The target is the KH-like domain of the GTPase Der from Chloroflexus aggregans.

Target sequence: KRIPTSELNNFLREVVVQQPPMAVKKGAHLRLYYAVQPQTEPPVFLFFANDSELVHWSYARYLENRLRERYGFQGTPIVIVFRSRE

Starting binder sequence: SFYEELYKEQIGIVKDSLKVPLEFQWGKEDLIEEANYMLNVLEEALKKFPDYKDLTKDLIEKVEYVKEKVEKDEDVKENMKEIVKIIRKFRQ

Predicted complex (target, then binder):
Amino acid sequence: KRIPTSELNNFLREVVVQQPPMAVKKGAHLRLYYAVQPQTEPPVFLFFANDSELVHWSYARYLENRLRERYGFQGTPIVIVFRSRE
Amino acid sequence: SFYEELYKEQIGIVKDSLKVPLEFQWGKEDLIEEANYMLNVLEEALKKFPDYKDLTKDLIEKVEYVKEKVEKDEDVKENMKEIVKIIRKFRQ
Repeated sequence: KRIPTSELNNFLREVVVQQPPMAVKKGAHLRLYYAVQPQTEPPVFLFFANDSELVHWSYARYLENRLRERYGFQGTPIVIVFRSRE
Repeated sequence: SFYEELYKEQIGIVKDSLKVPLEFQWGKEDLIEEANYMLNVLEEALKKFPDYKDLTKDLIEKVEYVKEKVEKDEDVKENMKEIVKIIRKFRQ
């Protein structure tokens, strides 16, 4: 079953507060403003960012680890995708 | 203005939310749940950005109509595209 969007966005806010993304030099800061699970088999998680290229690989790993910890996907492949807002 | 940019960001969430079911096959209950999420975003925008109340109320009506059609097992693809176009035009 799909994680409800409201629940996933509460999760997003919590984990960003726990560990804010790295400050990016040259005046750009990563903002993640919306999360959704568009697919369940395999689980796909889509995060909308101001600029997906600002997502450092370690922060993506942090988000993945928090998803697995909260929702249990141990041993299950999950797909995490970042998209820039148009 | 900064106030307008914040409003654009808020209603942009609705646009991003609508693009997901346009790309992925979602069932009725997931669509209704997403519609409720979009309505929450818009109700917050109504409170925070009263200068844009007319557009925000129009968007609310359109999302509620999408929800109503989903409840009746009617196709909502064109209705969702209309909302995306309205938001995209405003954000230009």

Every structure here is predicted, and every verdict on binding is computed from those models rather than measured.

The first step makes three swaps in the binder: leucine in place of Lys19, phenylalanine in place of Trp26 and aspartate in place of Glu34. Lys19, on helix 1, forms a salt bridge with target Glu86. Trp26, in a loop, rests against target Arg2, Val36 and Pro38 and hydrogen-bonds to the Pro38 backbone. Glu34, on helix 2, hydrogen-bonds to target Thr5 and Tyr34. The predicted effect is negative, so the starting design remains the running best. The variant has no reliable modelled position on the target. All three swaps could disturb polar contacts, and none can be singled out.

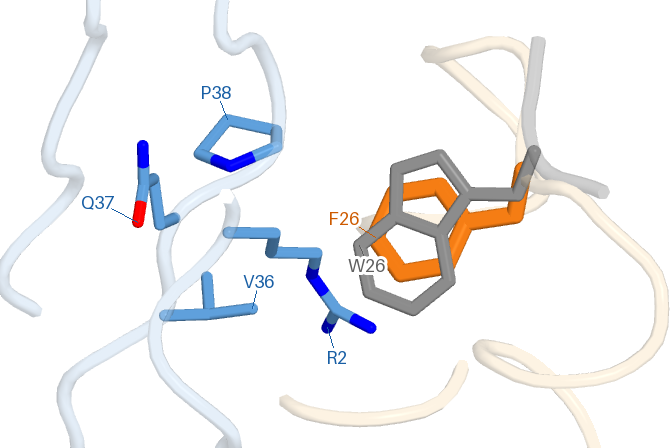
Phenylalanine in place of binder Trp26 near target Arg2, Val36 and Pro38, with the old side chain gray, the new one orange and target residues blue. Throughout, dashed lines are the polar contacts of just the one model drawn; only those that persist from model to model count as bonds in the text.

Next comes glutamate in place of binder Trp26, whose ring lies against target Arg2, Val36 and Pro38. This design scores below the running best, and its placement is uncertain. Although glutamate could in principle pair with Arg2, it probably cannot make up for the broad indole surface and the ring NH that can donate a hydrogen bond to the target backbone.

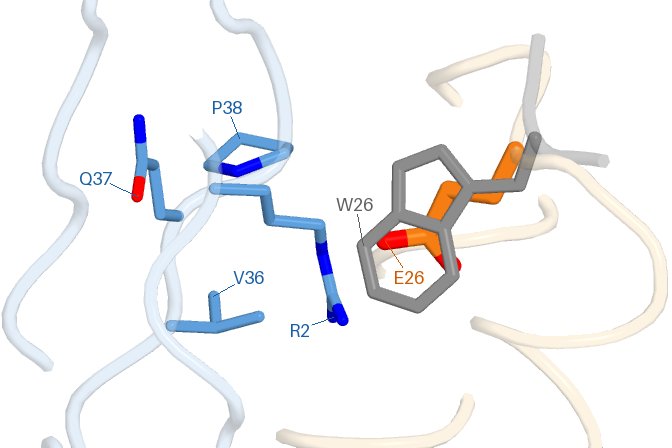
Glutamate in place of binder Trp26, beside target Arg2, Val36 and Pro38.

Three swaps on binder helix 1 follow: tyrosine in place of Glu9, arginine in place of Lys15 and tyrosine in place of Val20. Glu9 has a salt bridge to target Arg31 and a backbone hydrogen bond with target Arg85. Lys15 only grazes target Glu86, while Val20 sits against target Val36 and Pro38. The set is predicted to be very harmful. No dependable complex emerges, so a lost charge pair and crowding at position 20 are only possible explanations.

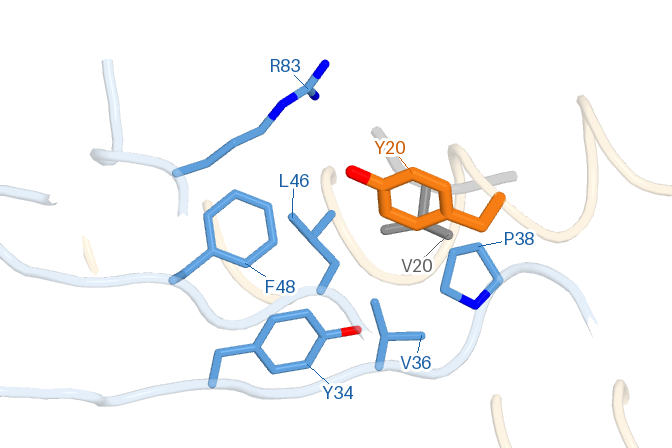
Tyrosine in place of binder Val20, among target Tyr34, Val36, Pro38 and Phe48.

The binder now receives valine in place of Ile13, glycine in place of Asp16 and alanine in place of Arg88. On helix 1, Ile13 and Asp16 both touch target Tyr34, and Asp16 also meets target Phe48 and pairs with target Arg85. Arg88, on helix 4, pairs with target Glu86. The result scores far below the running best and cannot be docked with confidence. These swaps shrink the packing surface and remove charged groups, and glycine tends to loosen a helix; any of this may contribute.

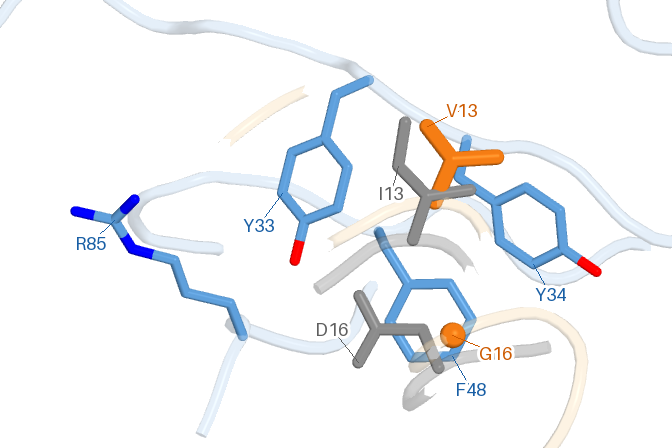
Glycine in place of binder Asp16 and valine in place of Ile13, near target Tyr34, Phe48 and Arg85.

The next step tries serine in place of binder Glu34, which leans on target Thr5 and hydrogen-bonds to both Thr5 and Tyr34 of the target. The predicted effect is strongly negative. The binder's position becomes unclear, plausibly because serine is uncharged and too short to reach the groups that the carboxylate engaged.

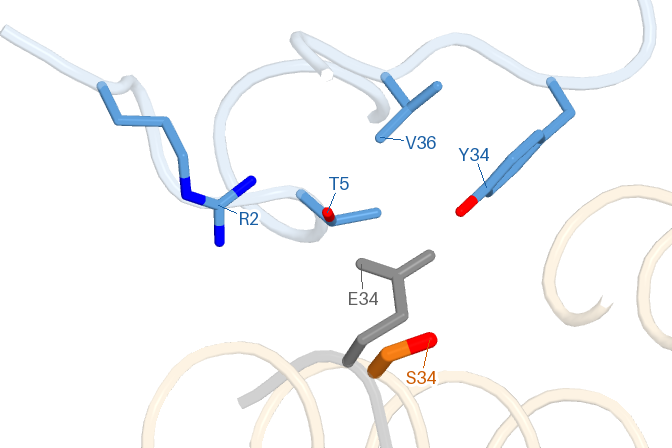
Serine in place of binder Glu34, near target Thr5 and Tyr34.

Asparagine in place of binder Glu34 offers an amide to the same partners, target Thr5 and Tyr34. This swap is predicted to be deleterious. Asn34 only brushes those residues. Neighbouring binder Glu33 picks up packing and hydrogen bonds with target Thr5, but apparently not enough to compensate. Polarity alone seems insufficient without glutamate's length or charge.

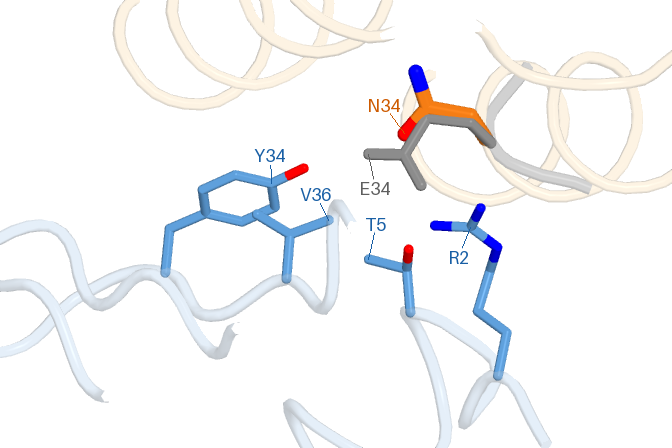
Asparagine in place of binder Glu34, with target Thr5 and Tyr34 alongside.

With proline in place of binder Glu34, a ring takes the spot that hydrogen-bonds to target Thr5 and Tyr34. The design scores far below the running best, and the model gives no trustworthy arrangement. Proline's side chain cannot form those bonds, and its missing backbone NH may also distort helix 2.

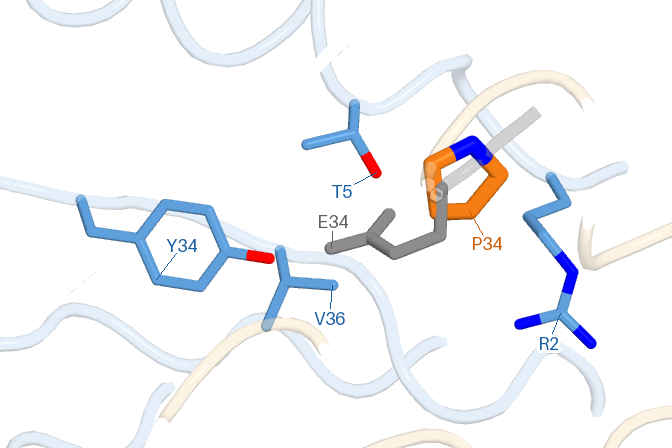
Proline in place of binder Glu34, next to target Thr5 and Tyr34.

Back in the binder's loop, the swap is tyrosine in place of Phe24, which rests on target Pro38. It is predicted to be neutral and is not carried forward. Tyr24 keeps the Pro38 contact and also reaches target Gln39. The shared aromatic ring probably does the useful work, and an added contact need not improve a design.

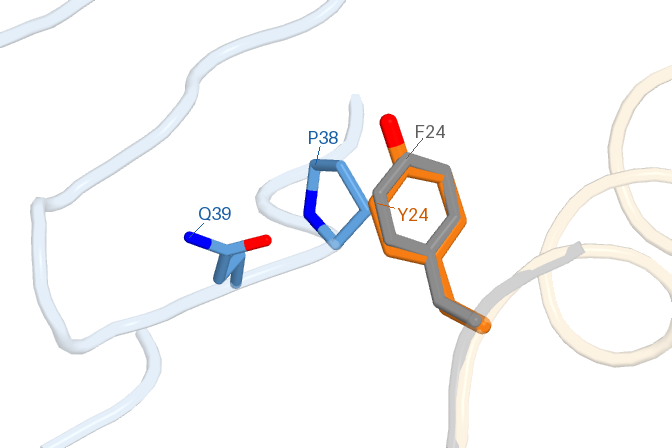
Tyrosine in place of binder Phe24, beside target Pro38 and Gln39.

Another step gives the binder arginine in place of Lys19, alanine in place of Val20 and isoleucine in place of Tyr37. Lys19 pairs with target Glu86, Val20 touches target Val36 and Pro38, and Tyr37, on helix 2, lies across target Thr5, Ser6, Asn9 and Tyr34. Together the swaps are predicted to be harmful. New contacts cannot be read from the uncertain model, though smaller side chains at positions 20 and 37 may cover the target less well.

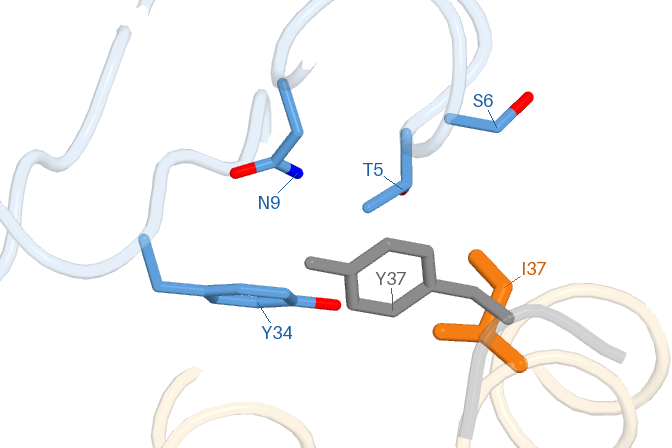
Isoleucine in place of binder Tyr37, near target Thr5, Ser6, Asn9 and Tyr34.

The following combination is tyrosine in place of binder Val20, asparagine in place of Phe24 and asparagine in place of Arg91. Val20 and Phe24 share target Pro38, with Val20 also touching target Val36. Arg91, on helix 4, hydrogen-bonds to the backbone of target Glu86 but sits near the like charge of target Arg85. A large negative effect is predicted, with no settled binding geometry. Disrupted packing around Pro38 may outweigh any relief from charge repulsion.

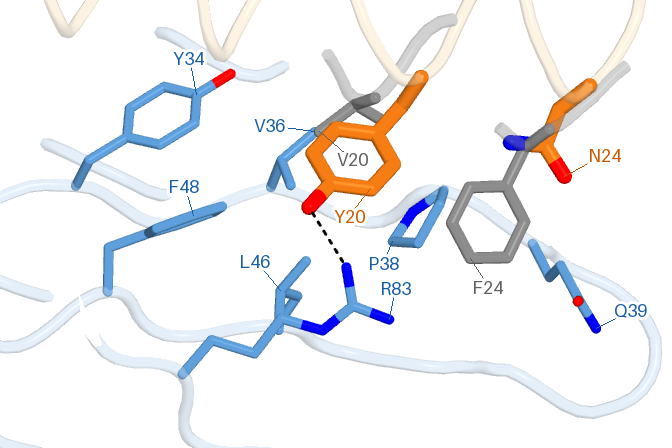
Tyrosine in place of binder Val20 and asparagine in place of Phe24, near target Val36, Pro38, Gln39 and Phe48.

Then come alanine in place of binder Leu18, leucine in place of Met80 and lysine in place of Arg91. Leu18 on helix 1 and Met80 on helix 4 make no consistent contact with the target, whereas Arg91 bonds to the backbone of target Glu86, close to target Arg85. The predicted effect is strongly positive, and all three swaps enter the new running best. Ala18 and Leu80 likewise lack lasting target contacts, and Lys91 loses the hydrogen bond while staying near Arg85. Elsewhere, binder Glu33 gains packing on target Thr5 and hydrogen bonds to the backbone of target Thr5 and Ser6, while binder Val20 loses touch with target Pro38. The helices may settle differently, but the contacts do not clearly explain the gain, and no single swap can be credited.

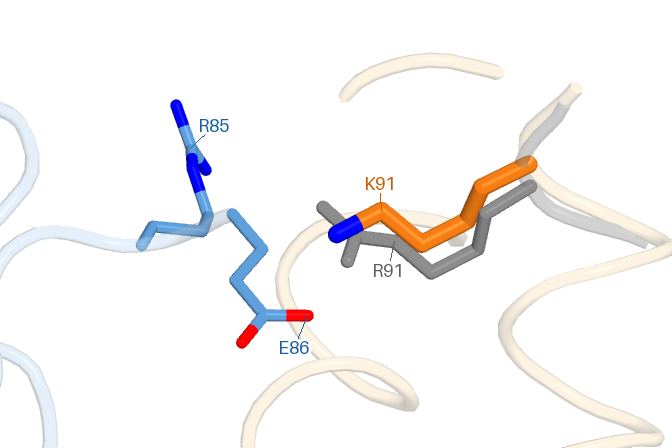
Lysine in place of binder Arg91, near target Arg85 and Glu86.

On this background, the swap is phenylalanine in place of binder Glu33. That helix 2 glutamate pairs with target Arg2, touches target Pro4 and Thr5, and bonds to the backbone of target Thr5 and Ser6. The change is predicted to be highly deleterious. Phe33 retains only the Pro4 contact, although binder Lys15 gains a hydrogen bond to the backbone of target Glu86. A bulky, uncharged ring probably suits this polar spot beside Arg2 poorly.

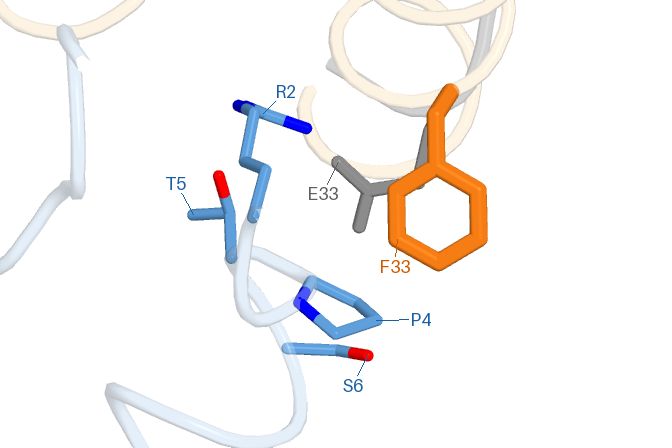
Phenylalanine in place of binder Glu33, near target Arg2, Pro4, Thr5 and Ser6.

Methionine in place of binder Lys15 alters a helix 1 residue that only skims target Glu86. The design scores above the running best and replaces it. Met15 makes just a glancing contact with target Arg85, and binder Glu33 loses its bond to the backbone of target Ser6, so direct contacts do not account for the result. Removing a positive charge near Arg85 is one possible reason.

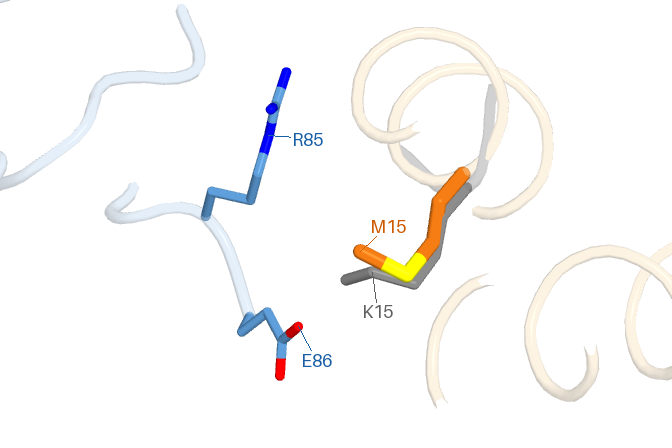
Methionine in place of binder Lys15, near target Arg85 and Glu86.

The next swap is aspartate in place of binder Glu33, which in the running best pairs with target Arg2 and rests on target Pro4. It is predicted to be harmless but brings no gain, so glutamate stays. Asp33 hardly reaches Arg2, while binder Val20 gains contact with target Phe48. Set beside the phenylalanine result, this suggests that negative charge or modest bulk matters more here than glutamate's exact contacts.

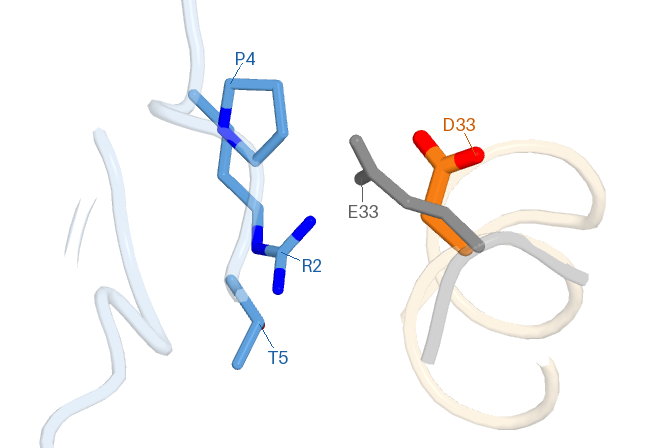
Aspartate in place of binder Glu33, beside target Arg2, Pro4 and Thr5.

A further step combines tyrosine in place of binder Lys19, leucine in place of Trp26 and serine in place of Asp30. Lys19 now only grazes target Glu86. Trp26 covers target Arg2, Val36 and Pro38 and bonds to the Pro38 backbone, and Asp30, on helix 2, packs and pairs with Arg2. This variant scores far below the running best. Tyr19 touches and hydrogen-bonds to Glu86, and binder Ser17 gains a bond to target Tyr34. However, Leu26 keeps only its packing on Pro38, and Ser30 offers Arg2 a hydrogen bond instead of a salt bridge. The losses around Arg2 likely outweigh the gains, though the swaps cannot be separated.

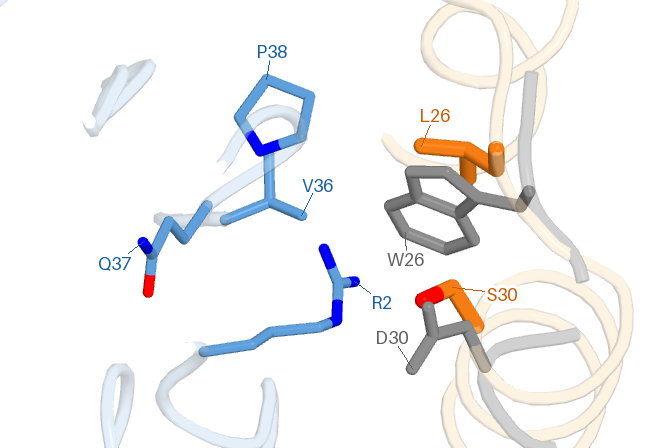
Leucine in place of binder Trp26 and serine in place of Asp30, near target Arg2, Val36 and Pro38.

Aspartate in place of binder Asn36 adds a charge at a helix 2 position with no regular partner on the target. The predicted effect is neutral, and the running best is unchanged. Asp36 finds no steady partner either, which probably explains why the swap matters so little.

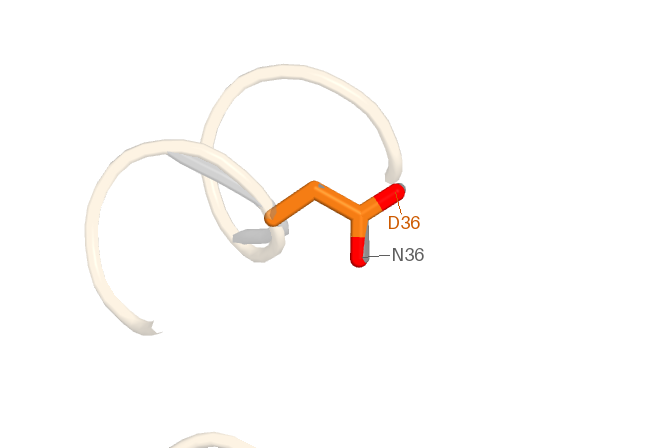
Aspartate in place of binder Asn36, with no target residue close enough to be drawn.

Leucine in place of binder Phe24 puts a branched side chain where the loop's phenyl ring meets target Pro38. The swap is predicted to be harmful and is dropped. Leu24 still touches Pro38, so the contact's presence does not explain the difference. Since tyrosine is tolerated, a flat aromatic face may fit the proline ring better.

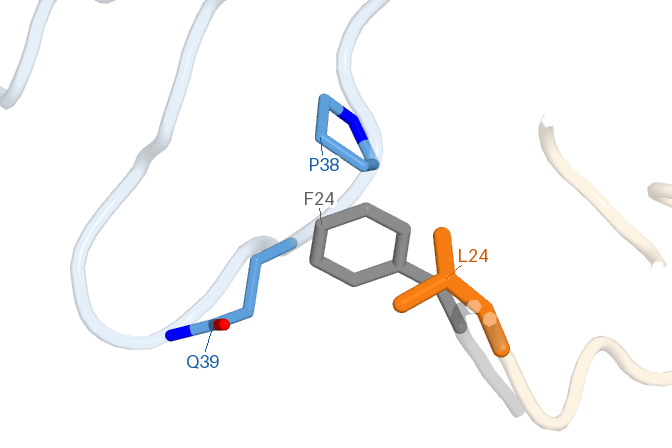
Leucine in place of binder Phe24, beside target Pro38 and Gln39.

The best design overall carries methionine in place of Lys15, alanine in place of Leu18, leucine in place of Met80 and lysine in place of Arg91. It scores far above the start, and its interface is predicted with confidence.

Final binder sequence: SFYEELYKEQIGIVMDSAKVPLEFQWGKEDLIEEANYMLNVLEEALKKFPDYKDLTKDLIEKVEYVKEKVEKDEDVKENLKEIVKIIRKFKQ

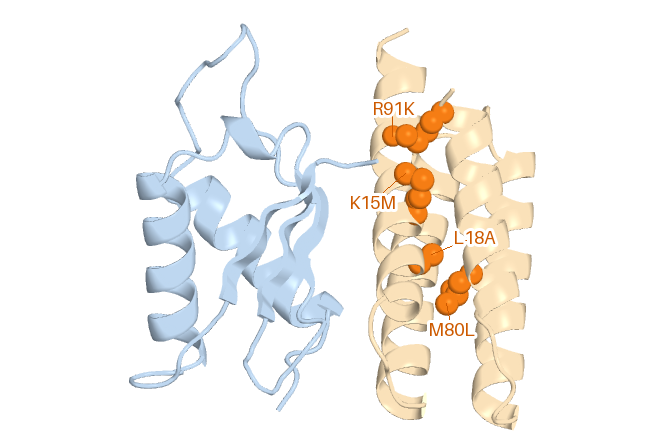
The whole final complex, with the target pale blue, the binder pale orange and the side chains that differ from the start as orange spheres.

For this target, the predictions favor a binder that combines aromatic packing with well-placed acidic groups. Single swaps give the clearest evidence. They support glutamate at binder position 34 to reach target Thr5 and Tyr34, tryptophan at 26 to span target Arg2, Val36 and Pro38, phenylalanine or tyrosine at 24 against target Pro38, and either acidic residue at 33 near target Arg2.

Other binder positions are changed only in combination, so their preferences are less certain. The models favor keeping Ile13 and Tyr37 against target Tyr34, a compact valine at 20 against target Val36 and Pro38, and Glu9, Asp16 and Asp30 opposite target Arg31, Arg85 and Arg2, respectively. Binder Glu23, never varied, extends that pattern by pairing with target Arg83.

In the binder, the predictions argue against shorter side chains or proline at 34, glutamate at 26, leucine at 24, phenylalanine at 33 and, more tentatively, tyrosine at 20. They favor leaving the central contacts intact and seeking gains at the rim of the interface or away from it, where all the retained swaps lie.